# Side-chain swaps in a nanobody against a clostridial transposase domain

The target is a transposase InsH N-terminal domain-containing protein from Clostridia.

Target sequence: MLGAWRSHSDYQSFLVENIQPIYASDKNRVLQFSEALSKLYNLDLDVLKPVLEPYYSNTGSPAKNQPEVFRSFVLMSLLKCHSITKWVYMLHHDDLLCYMIGVSPDNIPGVGTHYDLINRL

Starting nanobody, numbered sequentially along the chain: QVQLVESGGGLVQAGGSLRLSCAASGYTSSIVYDGWYRQAPGKERELVAGIIVISGKTYYADSVKGRFTISRDNAKNTVYLQMNSLKPEDTAVYYCAALVARYIWYDYWGQGTQVTVSS

Predicted complex (target, then binder):
Amino acid sequence: MLGAWRSHSDYQSFLVENIQPIYASDKNRVLQFSEALSKLYNLDLDVLKPVLEPYYSNTGSPAKNQPEVFRSFVLMSLLKCHSITKWVYMLHHDDLLCYMIGVSPDNIPGVGTHYDLINRL
Amino acid sequence: QVQLVESGGGLVQAGGSLRLSCAASGYTSSIVYDGWYRQAPGKERELVAGIIVISGKTYYADSVKGRFTISRDNAKNTVYLQMNSLKPEDTAVYYCAALVARYIWYDYWGQGTQVTVSS
Repeated sequence: MLGAWRSHSDYQSFLVENIQPIYASDKNRVLQFSEALSKLYNLDLDVLKPVLEPYYSNTGSPAKNQPEVFRSFVLMSLLKCHSITKWVYMLHHDDLLCYMIGVSPDNIPGVGTHYDLINRL
Repeated sequence: QVQLVESGGGLVQAGGSLRLSCAASGYTSSIVYDGWYRQAPGKERELVAGIIVISGKTYYADSVKGRFTISRDNAKNTVYLQMNSLKPEDTAVYYCAALVARYIWYDYWGQGTQVTVSS
């Protein structure tokens, strides 16, 4: 079943909250992703929640962080990364990428979590 | 384009107060974040206070917490920095900046306003 779902506006606040100190110290690090930031900032996933719900079983542990995993695939595509294993490695090595998908660096979705979303859809 | 115009700087004695204003014009509906930064001679520019437009959530450098207050008048597209209990260490050029989200993310900066706090 679907677990906790961070709303689009809460994601937008999270993103700006976490990137502003990086922007303050090294603005070019943030602005190199200017196009991806705009696309992710404006991607409203809240309308997808009722559409996605039938693909989740009513038993077992709730599937948490699903909008974040979805954004992970979007960002992976925008950066032209074609390997989930390489992509998860990149997430573990760049806190800015983590914030862009909507997670803190200590809560990164693993390789298995990414494949779980693919296998549901 | 966003244009930022700062005002309210000046000379003040320690313990005094100043209020800085930053008026934005142009594509102001795309501003997602406003910040006040400062730079003292020979030092790096540092964040003083920030405000997230959509939520109103505010952030402060530890050195100014409890003394400075950032606020935003969304109808006037103006951000303010109320500076109380000023110290000589607060002497710097103060800049406002806006982070703008349109097709790409861009930043815009004001010209700076001098704040001098005499002991």

All structures here, and all verdicts on binding, are computed rather than measured.

## I54V

The binder's I54, in CDR2, packs against target S9 and Q12. With this swap, predicted affinity holds steady, and the starting design remains the parent. Valine only grazes target S9, Q12 and Y41, so the extra carbon of isoleucine seems to add little.

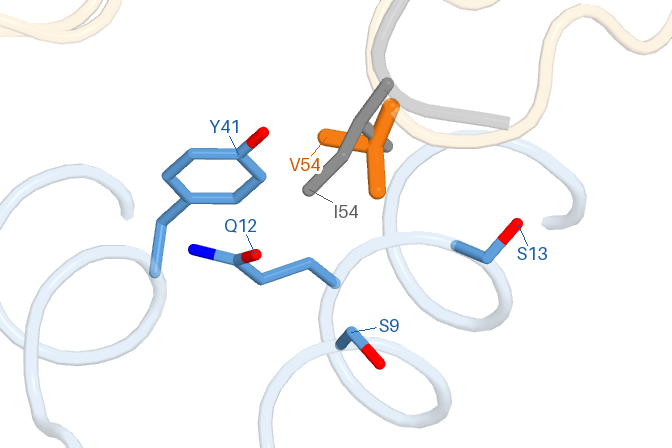
I54V beside target S9, Q12, S13 and Y41, with the old side chain gray, the new one orange and target residues blue. The close-ups each come from a single predicted structure, whose polar contacts are dashed; the text counts only contacts that most of the models share.

## I52V/Y106P/D107N

I52 rests on target V16 and E17, while Y106 has no steady contact. D107 packs against target Y23 and K27, hydrogen-bonding to the first and forming a salt bridge with the second. In predicted binding, the variant is a large step backward from the parent. No reliable pose emerges. Losing the charge could matter, as could proline's constraint on CDR3.

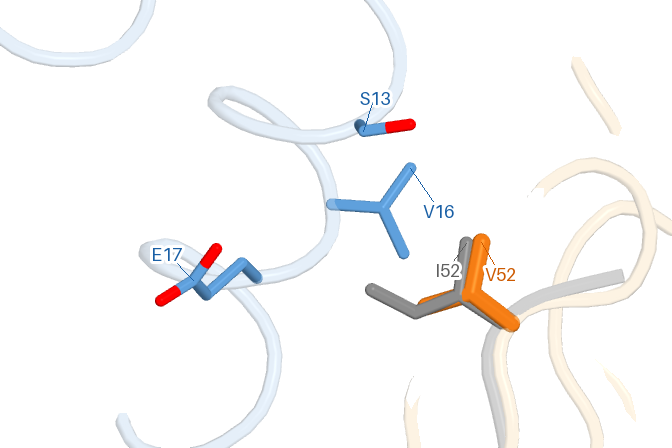
I52V overlaid on the parent's pose, near target S13, V16 and E17.

## Y59K

Y59, in CDR2, only brushes target E17 and Q20. This variant is predicted to bind better and becomes the parent. Lysine merely grazes target P21. Elsewhere, binder S55 and W105 gain hydrogen bonds to target S13 and S38, while a few other contacts lapse, so the benefit may be indirect.

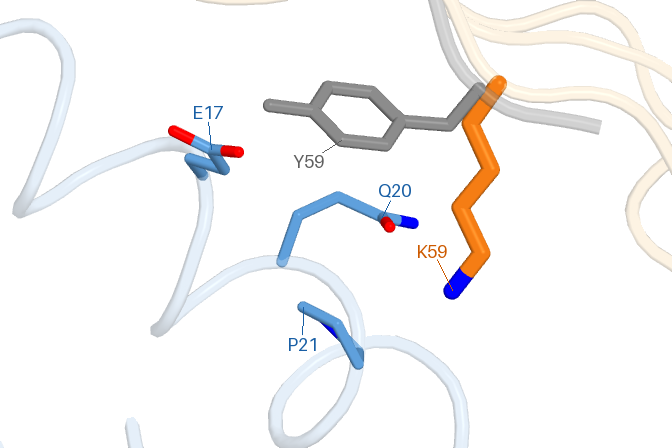
Y59K with target E17, Q20 and P21.

## Y33E/K57Y/D107G

Y33, in CDR1, packs against target V16 and Q20, while K57 and D107 form salt bridges with target E17 and K27. Predicted affinity falls sharply, and the complex cannot be modelled with confidence. Removing both salt bridges and an aromatic contact is plausibly costly, though no single swap can be blamed.

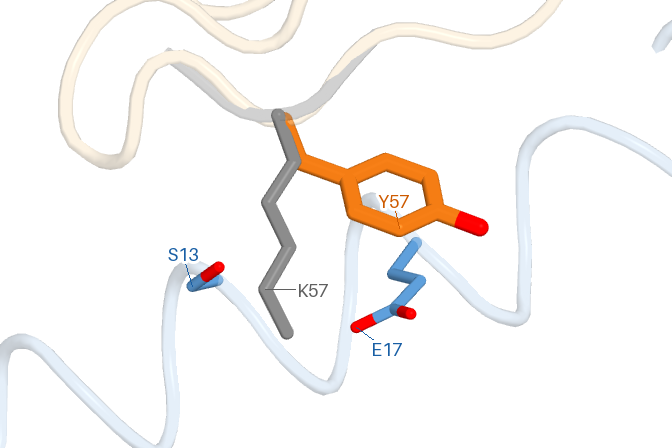
K57Y overlaid on the parent's pose, near target S13 and E17.

## I52L/S55Y/D107S

I52 lies against target V16 and E17, S55 hydrogen-bonds to target S13, and D107 engages target Y23 and K27. The combination is a major predicted setback, with no dependable pose. Tyrosine may crowd CDR2, and serine cannot form the salt bridge, but their effects are inseparable here.

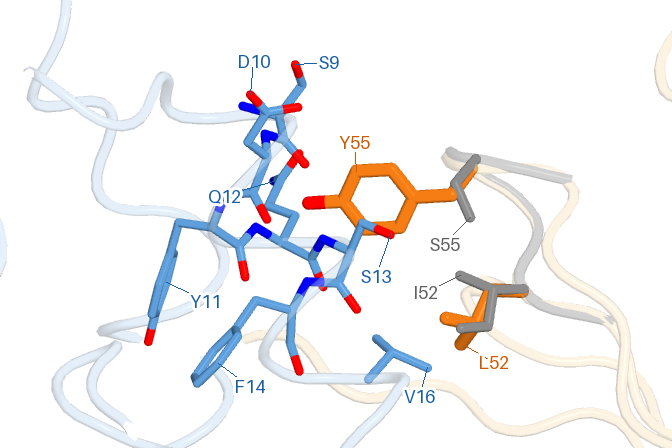
I52L and S55Y overlaid on the parent's pose, near target S9, Q12, S13 and V16.

## V32F

V32, in CDR1, nestles against target V16 and Y41. The variant is predicted to bind far worse, and its placement is uncertain. A phenyl ring is probably too bulky for the space valine occupies.

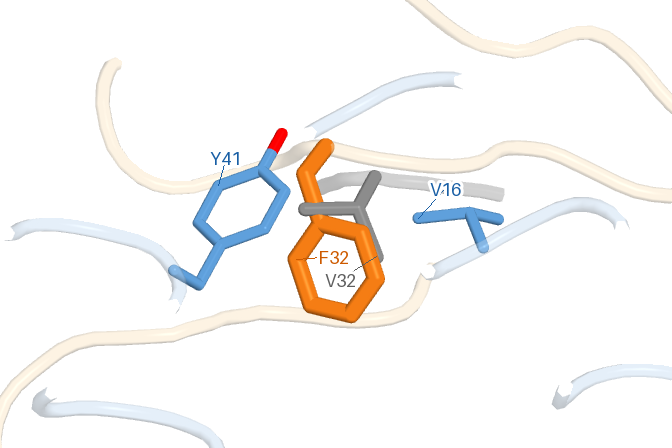
V32F with target V16 and Y41.

## V32Y

This swap gives the same valine, against target V16 and Y41, a ring bearing a hydroxyl. Predicted affinity drops steeply, again without a trustworthy pose. The matching results for both aromatics suggest that size is the obstacle.

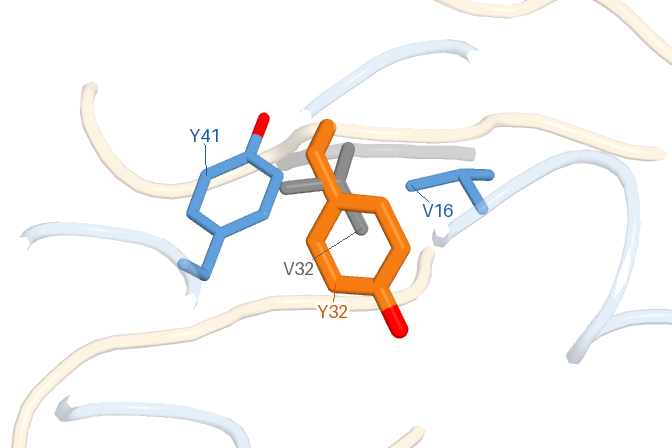
V32Y with target V16 and Y41.

## Y33T/L99V/R102T

Y33 packs against target V16 and Q20. In CDR3, L99 leans on target Y23, and R102 skims target S38 and N42. In predicted binding, the variant is neither a gain nor a loss, so the parent stays. T33 keeps only faint contact, V99 has no steady partner, and the backbone of T102 hydrogen-bonds to target S38. That bond may offset the thinner packing.

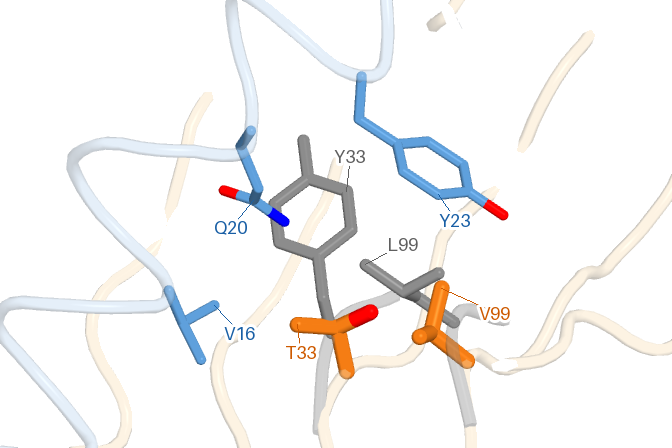
Y33T and L99V with target V16, Q20 and Y23.

## Y33V

Here only Y33, with its ring against target V16 and Q20, is replaced. The variant is expected to bind much worse and yields no convincing pose. Lost packing is an incomplete explanation, since similarly sized threonine was tolerated. Its hydroxyl or its companion swaps may have made the difference.

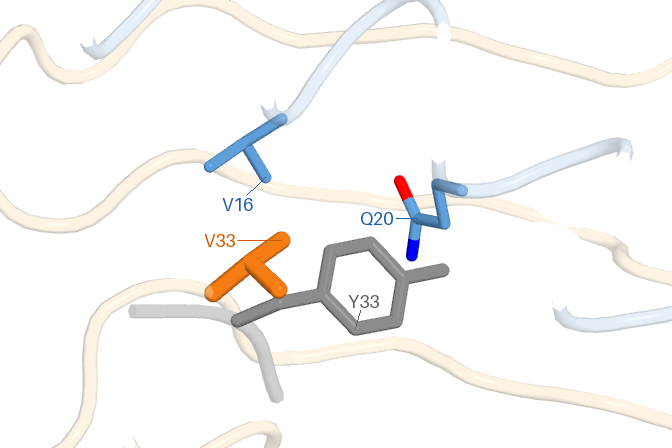
Y33V with target V16 and Q20.

## D107R

D107 hydrogen-bonds to target Y23 and pairs with the positive charge of target K27. Computed affinity falls heavily, and no reliable pose is found. Arginine probably turns that attraction into repulsion, consistent with the setbacks in earlier variants lacking this aspartate.

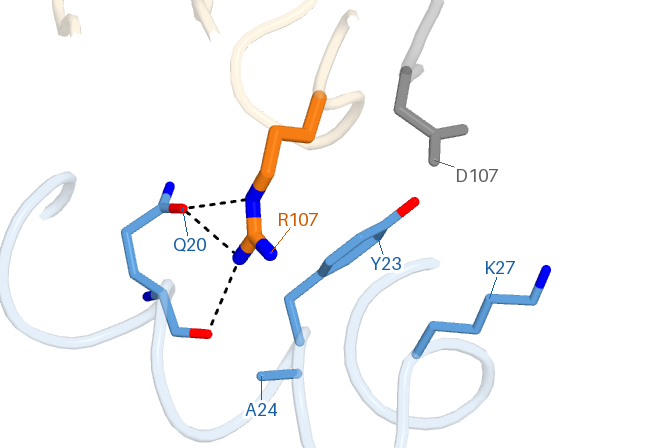
D107R with target Q20, Y23, A24 and K27.

## W105L

W105, in CDR3, packs against target L15, I19, S34, L37, S38 and Y41, with hydrogen bonds to both serines. The swap is a large predicted improvement, and the variant becomes the parent. Leucine packs against target Y23, S34 and L37 and keeps the backbone bond to S34, while binder R102 regains a backbone bond to target S38. The smaller side chain may let the loop settle more comfortably, despite touching less of the target.

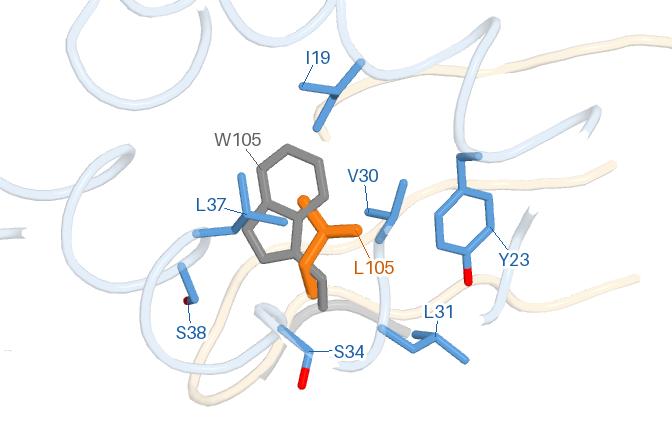
W105L with target I19, Y23, V30, L31, S34, L37 and S38.

## Y103K/I104L/D107W

Y103 lightly touches target E35 and S38, I104 packs against target S34 and E35, and D107 holds target Y23 and K27. This variant is predicted to bind far worse, with no credible pose. Losing the aspartate is again a suspect, although the other swaps may contribute.

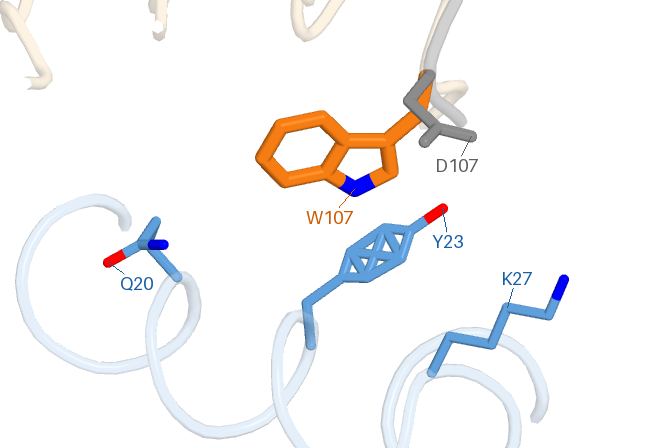
D107W with target Q20, Y23 and K27.

## I54V/S55D/L99W

I54 packs against target S9, Q12 and S13, S55 hydrogen-bonds to that same S13, and L99 rests on target Y23. Predicted affinity rises, and all three swaps are carried forward. V54 and D55 preserve their predecessors' contacts, while W99 spreads across target V16, I19, Q20 and Y23. Binder V32 and L105 lose touch with target V16 and Y23, respectively. Broader coverage of this largely hydrophobic patch may explain the gain, but no variant isolates the tryptophan.

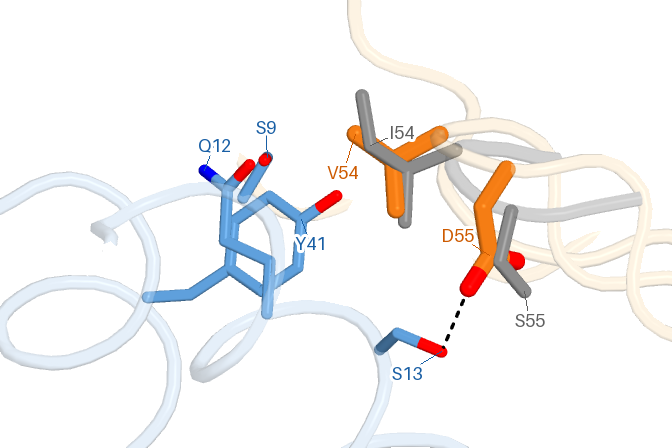
I54V and S55D with target S9, Q12, S13 and Y41.

## Y103G

Y103 makes only glancing contact with target E35 and S38. In predicted binding, the swap leaves things about level, and the parent is retained. Glycine hydrogen-bonds to target S38 through its backbone, suggesting that the ring is dispensable.

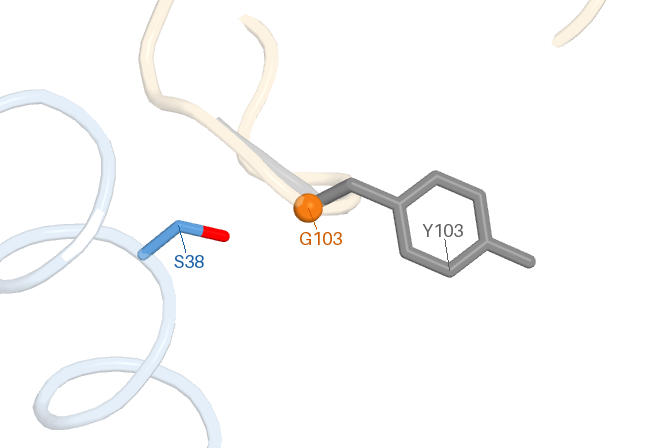
Y103G with target S38.

## Y33V/V54I/K59R

Y33 packs against target V16 and Q20, V54 sits on target S9, Q12 and S13, and K59 now hydrogen-bonds to target Q20. The variant is expected to bind much worse and has no well-defined pose. Y33V is the likeliest cause, since it was damaging alone, whereas isoleucine at 54 was tolerated earlier.

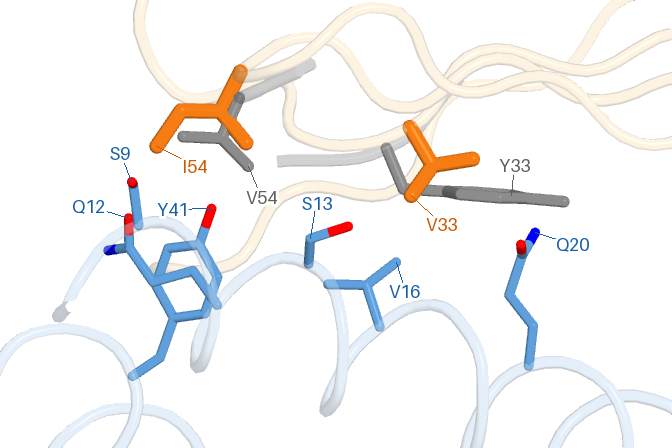
V54I and Y33V with target S9, Q12, S13, V16, Q20 and Y41.

## V54T

V54 packs against target S9, Q12 and S13. With this swap, predicted affinity plunges, and the pose becomes uncertain. Threonine resembles valine in shape but replaces a methyl with a hydroxyl. Since both valine and isoleucine are accepted, this spot appears to prefer a nonpolar side chain.

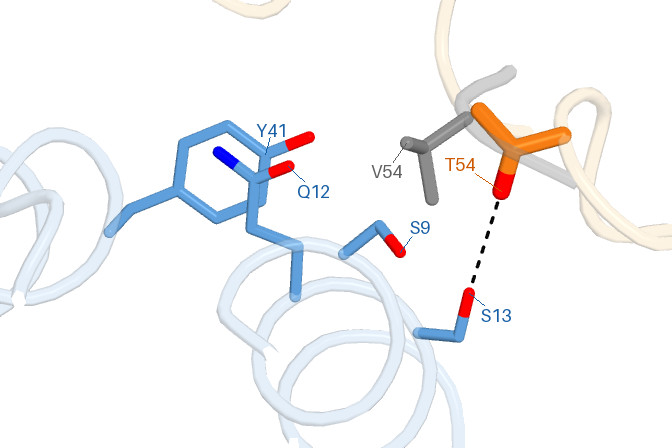
V54T with target S9, Q12, S13 and Y41.

## Y33W

Y33 lies against target V16 and Q20. The swap is a big predicted step backward from the parent. Tryptophan keeps both contacts, but binder A101 loses its backbone bond to target N42, and binder I104 its packing against target S34 and E35. The larger ring may shift the nanobody enough to loosen CDR3.

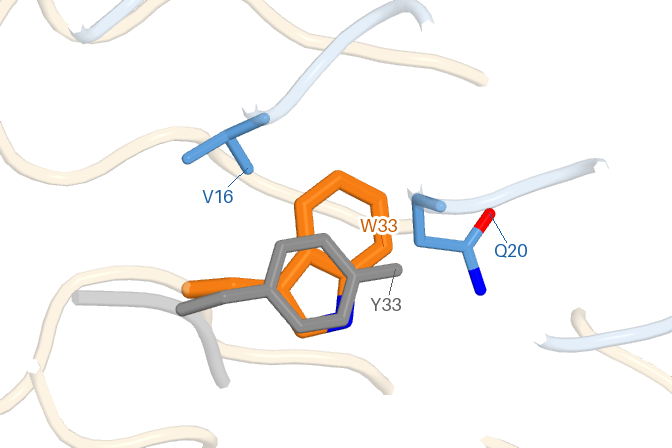
Y33W with target V16 and Q20.

## What the predictions favor for this target

The best design carries I54V/S55D/Y59K/L99W/W105L. It has a confidently modelled interface and is predicted to bind far better than the start.

Final sequence: QVQLVESGGGLVQAGGSLRLSCAASGYTSSIVYDGWYRQAPGKERELVAGIIVVDGKTKYADSVKGRFTISRDNAKNTVYLQMNSLKPEDTAVYYCAAWVARYILYDYWGQGTQVTVSS

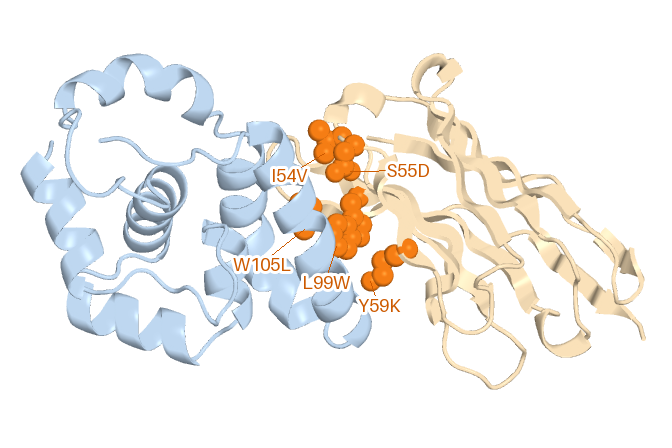
The final complex, with the target pale blue, the binder pale orange and side chains that differ from the start as orange spheres.

The predictions favor nonpolar side chains sized to each spot on the target's helices. In CDR3, leucine suits position 105, against target S34 and L37. Tryptophan at 99 covers target V16, I19, Q20 and Y23, though its benefit was seen only in combination. Compact V32 sits against target Y41, and valine or isoleucine fits position 54. Tyrosine is the safest choice at 33, against target V16 and Q20. I52 and I104 add packing but were never varied alone.

Among the polar contacts, the models favor aspartate at 107, facing target Y23 and K27, and lysine at 59, which ultimately reaches target Q20. The best design also pairs K57 with target E17 and D55 with target S13, while its CDR3 backbone bonds to target S34, S38 and N42. The side chains at 102 and 103 appear less important.

The predictions argue against aromatics at 32, valine or tryptophan at 33, threonine at 54, and giving up the aspartate at 107, particularly for a positive charge.